Biochemist: A tryptophan sits on a helix at this site, with a phenylalanine one turn along and acidic residues nearby. The target is a DUF72 domain-containing protein from a Gammaproteobacteria bacterium.

Target sequence: MTSHLEIGAVGWRHDRWVDTFYPDSLPDDWRLTFYSNEFRCLLVPDREWSEAPPTRLAAWAEDVHEQFVFYLELRSGRRANEAVEALSRTEPIARRVGGVVVRAADRAGPVPESLATLRETCGLRYPLHLDWPGELAPAQRGALEQLDVMTCWRAAGTEPRRGCRIGLLAPGEVPPERRALRSRIEAFLSQAGESGELIVFFEGDPPNVQAMRDVQVITGLLGG

Starting binder: MNEFEILKERRERMLKKPLKKFKRKLKKSPSSTEEDIEKFLELYEILTKYYSKKFKELEEELER

Modelled complex:
């Protein structure tokens, strides 16, 4: 297998992780460093990165180890011109950004036009991944293929996301049993691209960090 | 790599980070304040206690 599965969370600043994942009394400005020691990727919420001054972004790059990869969320409803402007300010971490995850409005969004603008400007710098939580109409699928935009995998999804590189697991989609969790991950892998880095991001407030660690063990057994 | 080896590796990497950050701060500002030193020592203690607890929890889990 030439693919390697990494596990990450959406967001790292979860107060409910204190004394469960983060050590008690860990200073807030050490949370990212600690997170990056446990997981090699992170989906950074839109507001966290888009509102951060350049010096804070630079500090993030210094706080994580060399192989750590950021993914940047674009929230649903964000206009393309605003997204381009915000992404233009990410230079301090650009060498560590693996891609952008665009949250789309369910089923009815004006997907093709905003993605075309992003593809022309930000796709040259960052790969684009579309999180479309519902079904994709054939015309929408065709438009995405022409723009070379991949769709994210969702456990609740009813349509294949062949060649996807990013999966997203909502809290209700994380089974408590290890066997069921393994099956969920295998379902993602059955659709994922055959080479390169593959990622599953756990959503939640907070994401289930024990399940994330369980998947790391599961993938070590599968890959090793 | 088993769970003990993974946890050991994580501890070793993490415990080095306070010192590395302290050394970087010294290069930018050669005179360290007592506050800076205390912060790095406190962080080292926090991390040491955390990993001691995690190793104990793992040993108990595997002995079941």
């Amino acid at each position: 297998m030439t693919s390697h599965l990494e596990i990450g969370a959406v967001g790292w600043r979860h107060d409910r992780w204190v004394d469960t994942f983060y050590p008690d009394s860990l200073p807030d400005d050490w949370r990212l460093t600690f997170y990056s020691n446990e997981f090699r990727c992170l989906l950074v919420p839109d507001r966290e990165w888009s509102e951060a001054p350049p010096t804070r972004l630079a500090a993030w790059a210094e706080d994580v180890h060399e192989q750590f990869v950021f993914y940047l969320e674009l929230r649903s409803g964000r206009r393309a011109n605003e997204a381009v402007e915000a992404l233009s300010r990410t230079e301090p971490i650009a060498r560590r950004v693996g891609g952008v995850v665009v949250r789309a409005a369910d089923r009815a969004g004006p997907v093709p036009e905003s993605l075309a603008t992003l593809r022309e400007t930000c796709g040259l710098r960052y790969p684009l991944h579309l999180d479309w939580p519902g079904e994709l109409a054939p015309a929408q699928r065709g438009a995405l293929e022409q723009l070379d935009v991949m769709t994210c995998w969702r456990a609740a999804g009813t349509e294949p996301r062949r060649g996807c590189r990013i999966g997203l697991l909502a809290p209700g989609e994380v089974p408590p049993e290890r066997r069921a969790l393994r099956s969920r991950i295998e379902a993602f892998l059955s659709q994922a691209g055959e080479s390169g880095e593959l990622i599953v991001f756990f959503e939640g407030d907070p994401p289930n960090v024990q399940a994330m660690r369980d998947v790391q063990v599961i993938t070590g057994l599968l890959g090793g | 790599m088993n769970e003990f080896e993974i946890l050991k590796e994580r501890r070793e990497r993490m415990l080095k980070k306070p010192l590395k950050k302290f050394k970087r701060k010294l290069k930018k500002s050669p005179s360290s304040t007592e506050e800076d030193i205390e912060k790095f020592l406190e962080l080292y203690e926090i991390l040491t206690k955390y990993y001691s607890k995690k190793f104990k929890e793992l040993e108990e889990e595997l002995e079941r």

How do they meet?

Structural biologist: Every structure and effect here comes from comparing computed models of the interface, not from measurement. On the binder's first helix, M14, K17, P18 and K21 surround that tryptophan, target W30, while R10 and R13 hydrogen-bond around target N37 and E38. On the second, L43, I46, L47 and Y50 cover target P23, S25, W30 and F34.

Biochemist: What happens with the binder replacements R13L and K21R?

Structural biologist: Predicted binding is reduced. Leucine cannot make R13's hydrogen bonds to target N37. R21 keeps the salt bridge to target D63, adds one to D29 and hydrogen-bonds to T33. The loss may outweigh those gains, but this mutant doesn't separate the replacements.

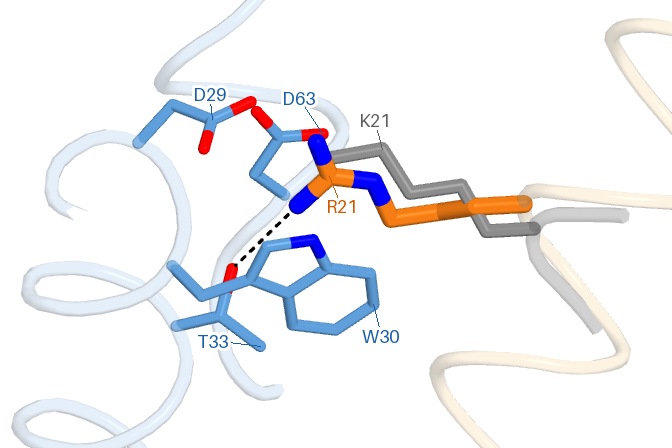
K21R is shown with target D29, W30, T33 and D63, with the old side chain gray, the new one orange and target residues blue. The close-ups each come from a single predicted structure, whose polar contacts are dashed; the discussion ignores those that don't recur across predictions.

Biochemist: And P18D, on the first helix?

Structural biologist: Predicted affinity is much lower. P18 rests against target W30, whereas the mutant has no reliable placement. A carboxylate is probably a poor partner for that aromatic ring.

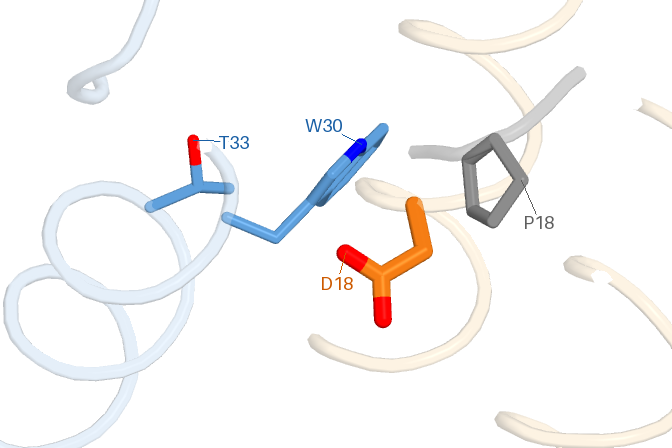
P18D is overlaid on the earlier pose beside target W30 and T33.

Biochemist: What about R10A, I46M and Y51L together?

Structural biologist: The predicted effect is strongly negative. Alanine cannot supply R10's salt bridge to target E38 or its hydrogen bond to Q216. Beforehand, binder I46 touches target S25, and binder Y51 grazes target F34, N37 and E38. The new pose is uncertain, and no single replacement can be blamed.

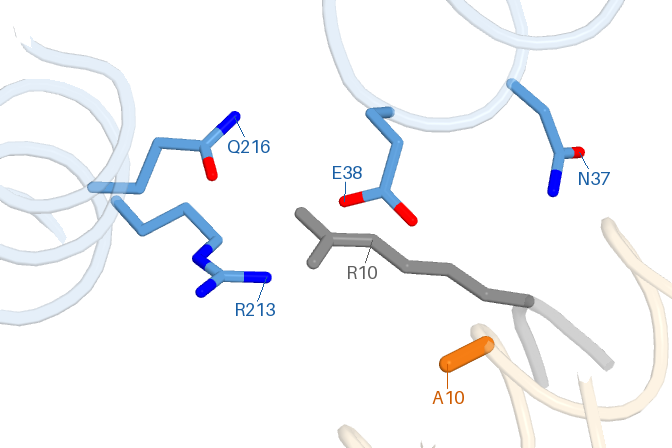
R10A is overlaid on the earlier pose with target N37, E38, R213 and Q216.

Biochemist: What does the charge reversal K39E do?

Structural biologist: Predicted binding is improved, making this the best design so far. Neither side chain at this second-helix position holds a steady contact with the target, and binder K21 loses its salt bridge to target D63, so the contacts don't explain the gain.

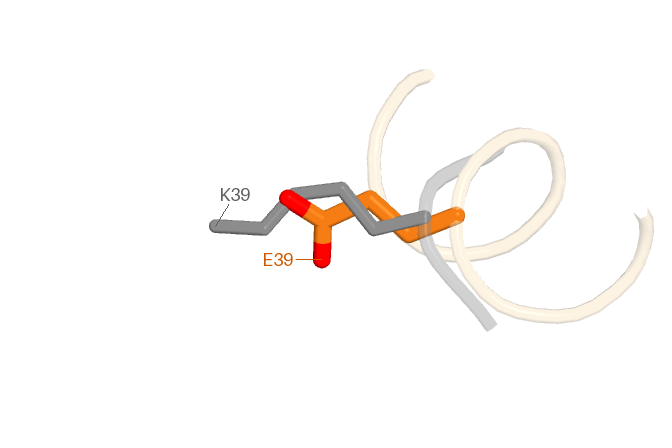
K39E is shown with no target residue near enough to draw.

Biochemist: With E39 kept, how do E3I, R10N and M14E fare?

Structural biologist: Predicted affinity is far lower, and the binder cannot be placed with confidence. Binder E3 only skims the target, but R10 pairs with target E38, and M14 nestles among target W30, T33, F34 and N37. Losing that pairing or burying a charge could each be costly.

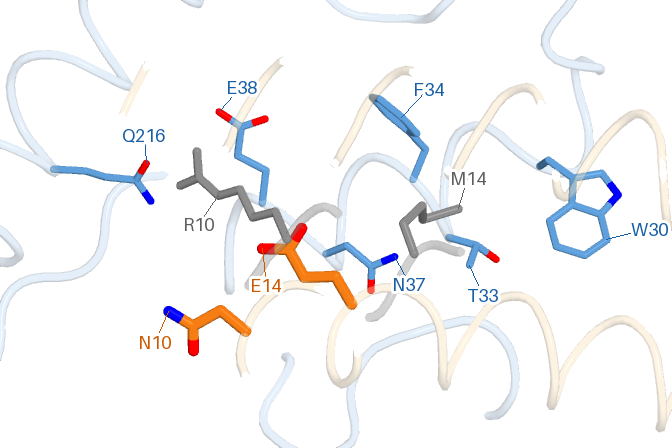
M14E and R10N appear with target W30, T33, F34, N37, E38 and Q216.

Biochemist: And the mutant with P18L, K21R and Y50H?

Structural biologist: The predicted effect is positive, and all three carry forward. L18 still lies against target W30, and leucine generally suits a helix better than proline. R21 bridges target D29 and D63 and hydrogen-bonds to T33, a good match for this acidic patch. H50 stays against target P23 and F34 but lacks the tyrosine's hydrogen bonds to F21 and R213. Binder K17 and R24 also gain polar contacts around target E62. The credit belongs to the set.

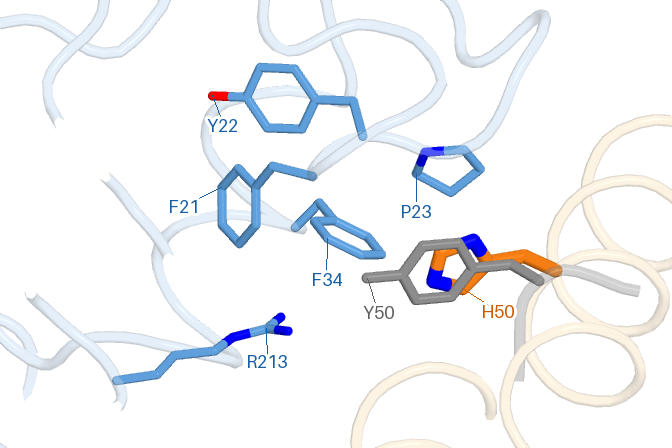
Y50H is shown among target F21, Y22, P23, F34 and R213.

Biochemist: From there, what do R10N and R21F give?

Structural biologist: Predicted binding is greatly reduced, and the binder shifts. N10 hydrogen-bonds to target S36 and N37 but has no salt bridge to E38. F21 retains target W30 while giving up D29, T33 and D63. Removing both positive charges probably loosens the hold on this acidic surface.

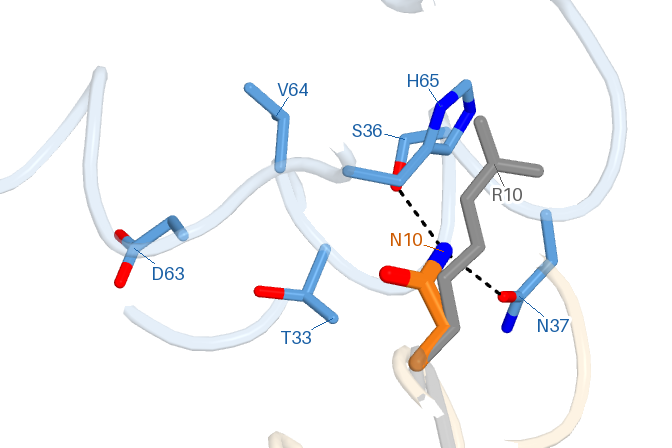
R10N is shown with the old binder laid onto the new pose, near target T33, S36, N37 and D63.

Biochemist: What about Y51Q alone?

Structural biologist: Predicted affinity is much lower. Y51, on the second helix, only brushes target F34, N37 and E38, and glutamine makes no lasting contact. Binder M14 also loses target W30, so the ring may brace its neighbours.

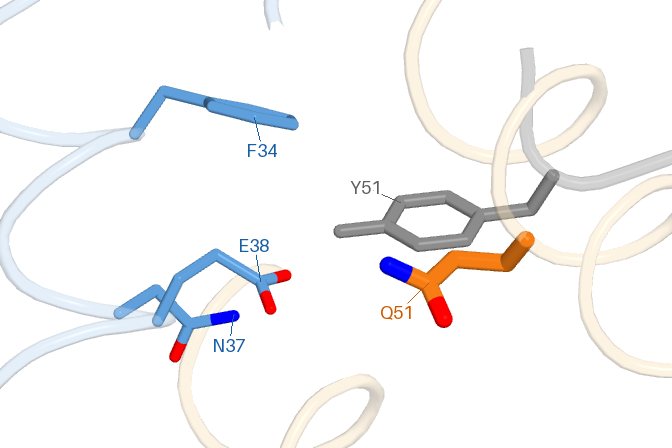
Y51Q appears beside target F34, N37 and E38.

Biochemist: And L47Y, one turn back?

Structural biologist: The predicted effect is negative. Leucine meets target F34, while tyrosine reaches L26 and W30 as well. Again binder M14 loses target W30, which suggests that the larger ring disturbs the existing fit.

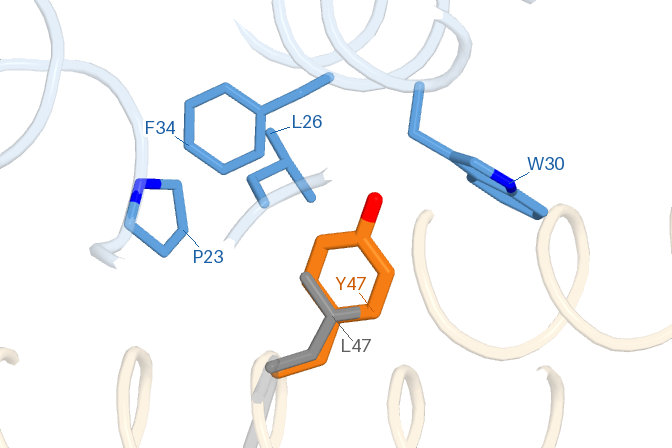
L47Y is drawn with target P23, L26, W30 and F34.

Biochemist: How does the neighbouring I46F do?

Structural biologist: Predicted binding is sharply reduced. Isoleucine sits against S25 in a target loop, and phenylalanine spreads over P23, S25 and L26. The wider contact doesn't explain the loss, though the ring may fit the loop poorly.

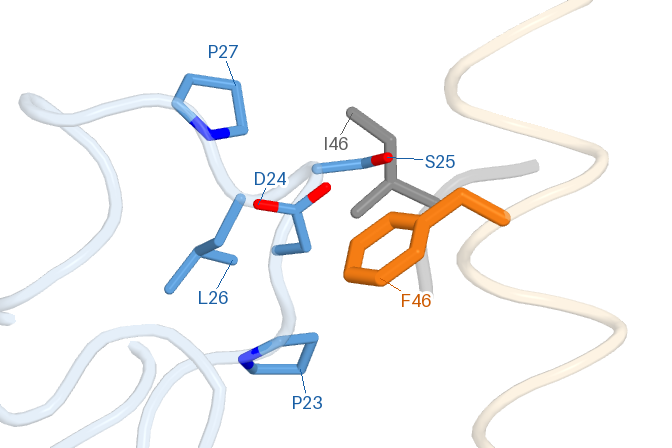
I46F is shown along the target loop from P23 to P27.

Biochemist: What comes of M14F, L18F and K54G?

Structural biologist: The predicted effect is large and negative. Both rings keep their predecessors' partners, including target W30, while G54 loses a faint contact with target T20. Binder R10 and K17 no longer lie snugly against target E38 and T33, respectively. Crowding could be responsible, as could glycine weakening the second helix.

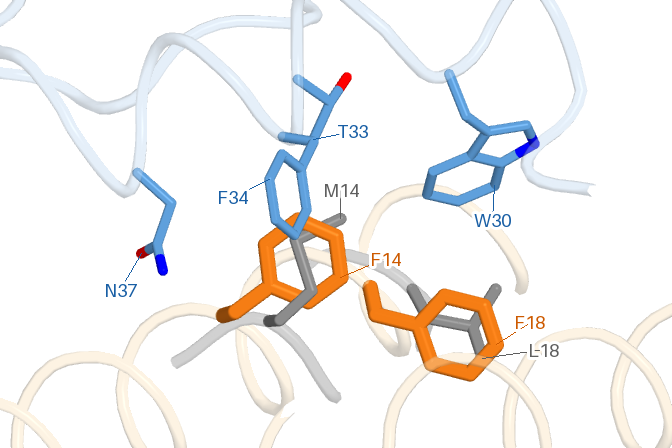
M14F and L18F appear with target W30, T33, F34 and N37.

Biochemist: And L18F by itself?

Structural biologist: Predicted binding is essentially unchanged, so L18 stays. Either hydrophobic side chain covers target W30. That points to M14F, K54G or the combination as the previous mutant's problem.

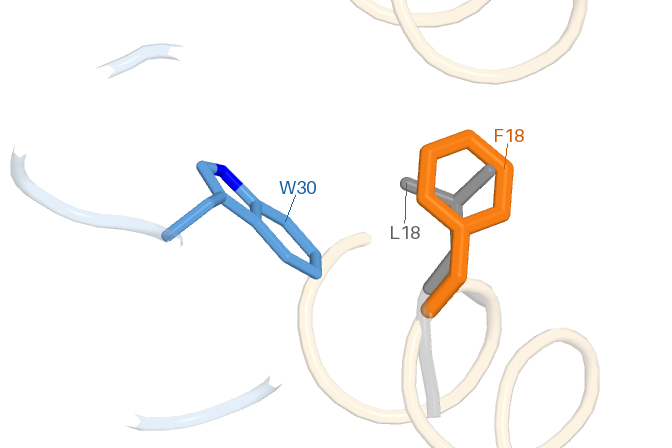
L18F is shown beside target W30.

Biochemist: What if two second-helix side chains shrink, with L43A and I46V?

Structural biologist: Predicted affinity is lower. L43 leans on target P27 and W30, whereas alanine scarcely reaches W30. V46 keeps target S25 and adds L26. Lost cover around the tryptophan is a plausible cause, though it isn't isolated.

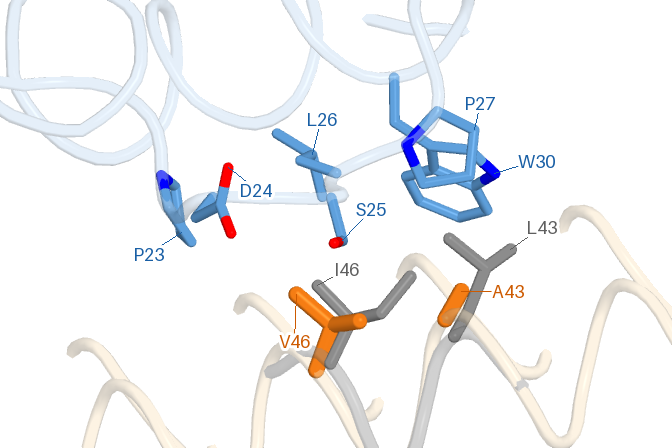
I46V and L43A are drawn with target P23 to P27 and W30.

Biochemist: What does R13L do on its own?

Structural biologist: It reduces predicted binding. The arginine's hydrogen bonds to the side chain and backbone of target N37 give way to a glancing contact, and binder R10 loses its backbone hydrogen bond there too. This suggests that N37 needs a polar partner, and may explain the first mutant.

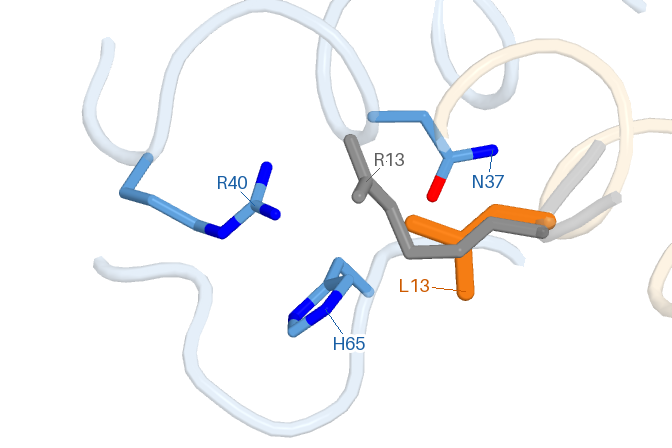
R13L appears with target N37, R40 and H65.

Biochemist: And K53R?

Structural biologist: Predicted affinity is about the same, and K53 remains. This second-helix lysine hardly reaches target D19, and arginine finds no stable partner, as might be expected at the rim.

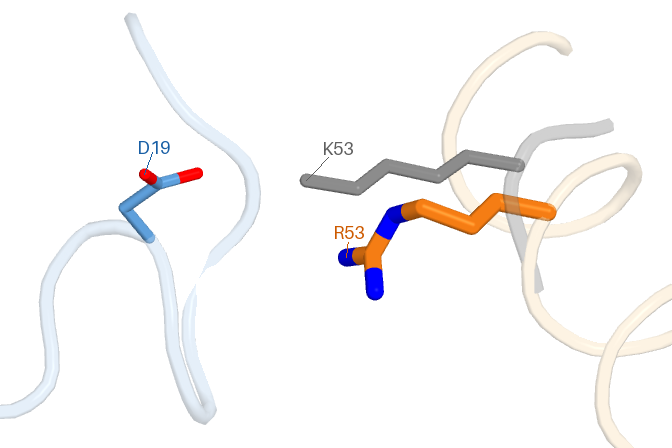
K53R is shown near target D19.

Biochemist: What about K17L with K28R, both on the first helix?

Structural biologist: Predicted affinity is higher, and both are kept. L17 gives up the lysine's contacts with the target stretch from E62 to H65, keeps T33 and gains N37. R28 forms a salt bridge with target E62, where K28 has no regular partner. Either the nonpolar fit or the new charge pair could contribute.

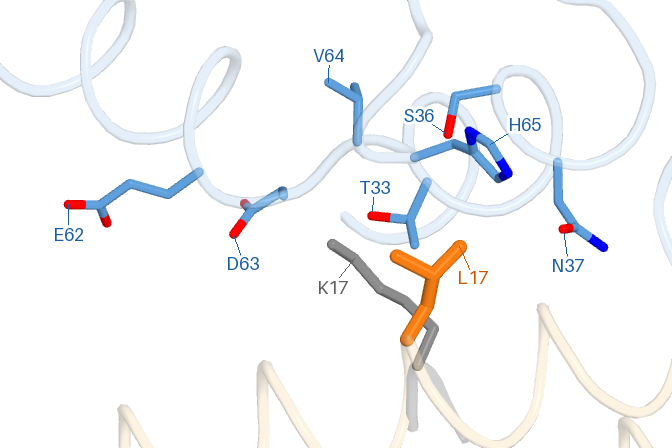
K17L is drawn with target T33, S36, N37 and E62 to H65.

Biochemist: Which design is best overall?

Structural biologist: The one carrying K17L, P18L, K21R, K28R, K39E and Y50H. Its predicted binding is greatly improved over the start, and its interface is modelled with confidence.

Final binder: MNEFEILKERRERMLKLLLKRFKRKLKRSPSSTEEDIEEFLELYEILTKHYSKKFKELEEELER

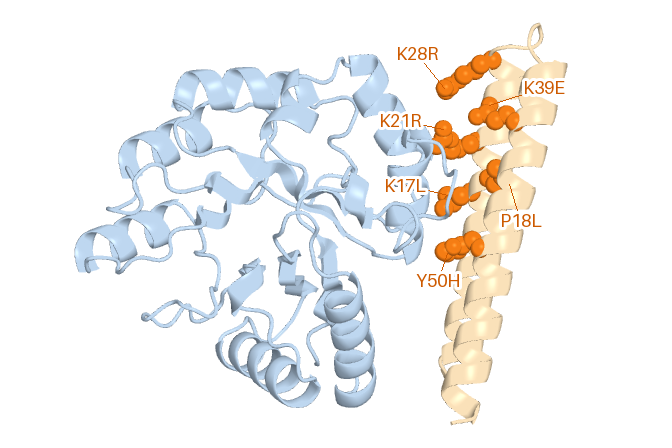
The final complex has the target in pale blue and the binder in pale orange, with side chains that differ from the start as orange spheres.

Biochemist: So what does this target want from a binder?

Structural biologist: The predictions favor a closely fitted hydrophobic centre, with binder M14, L18, L43 and L47 around target W30 and F34, and binder I46 against the adjacent loop. Position 18 accepts leucine or phenylalanine, and position 51 prefers tyrosine to glutamine despite its light contact.

Around that centre they favor arginines: binder R10 and R13 for target N37 and E38, and binder R21, R24 and R28 for the acidic patch of target D29, E62 and D63. Of these, only R13 is tested alone, and binder L17 and H50 likewise have support only in combination.

They argue against acidic side chains facing target W30, against stripping out the arginines that hold the edges, and against phenylalanine at binder position 46 or tyrosine at 47, where touching more of the target comes with lower predicted affinity.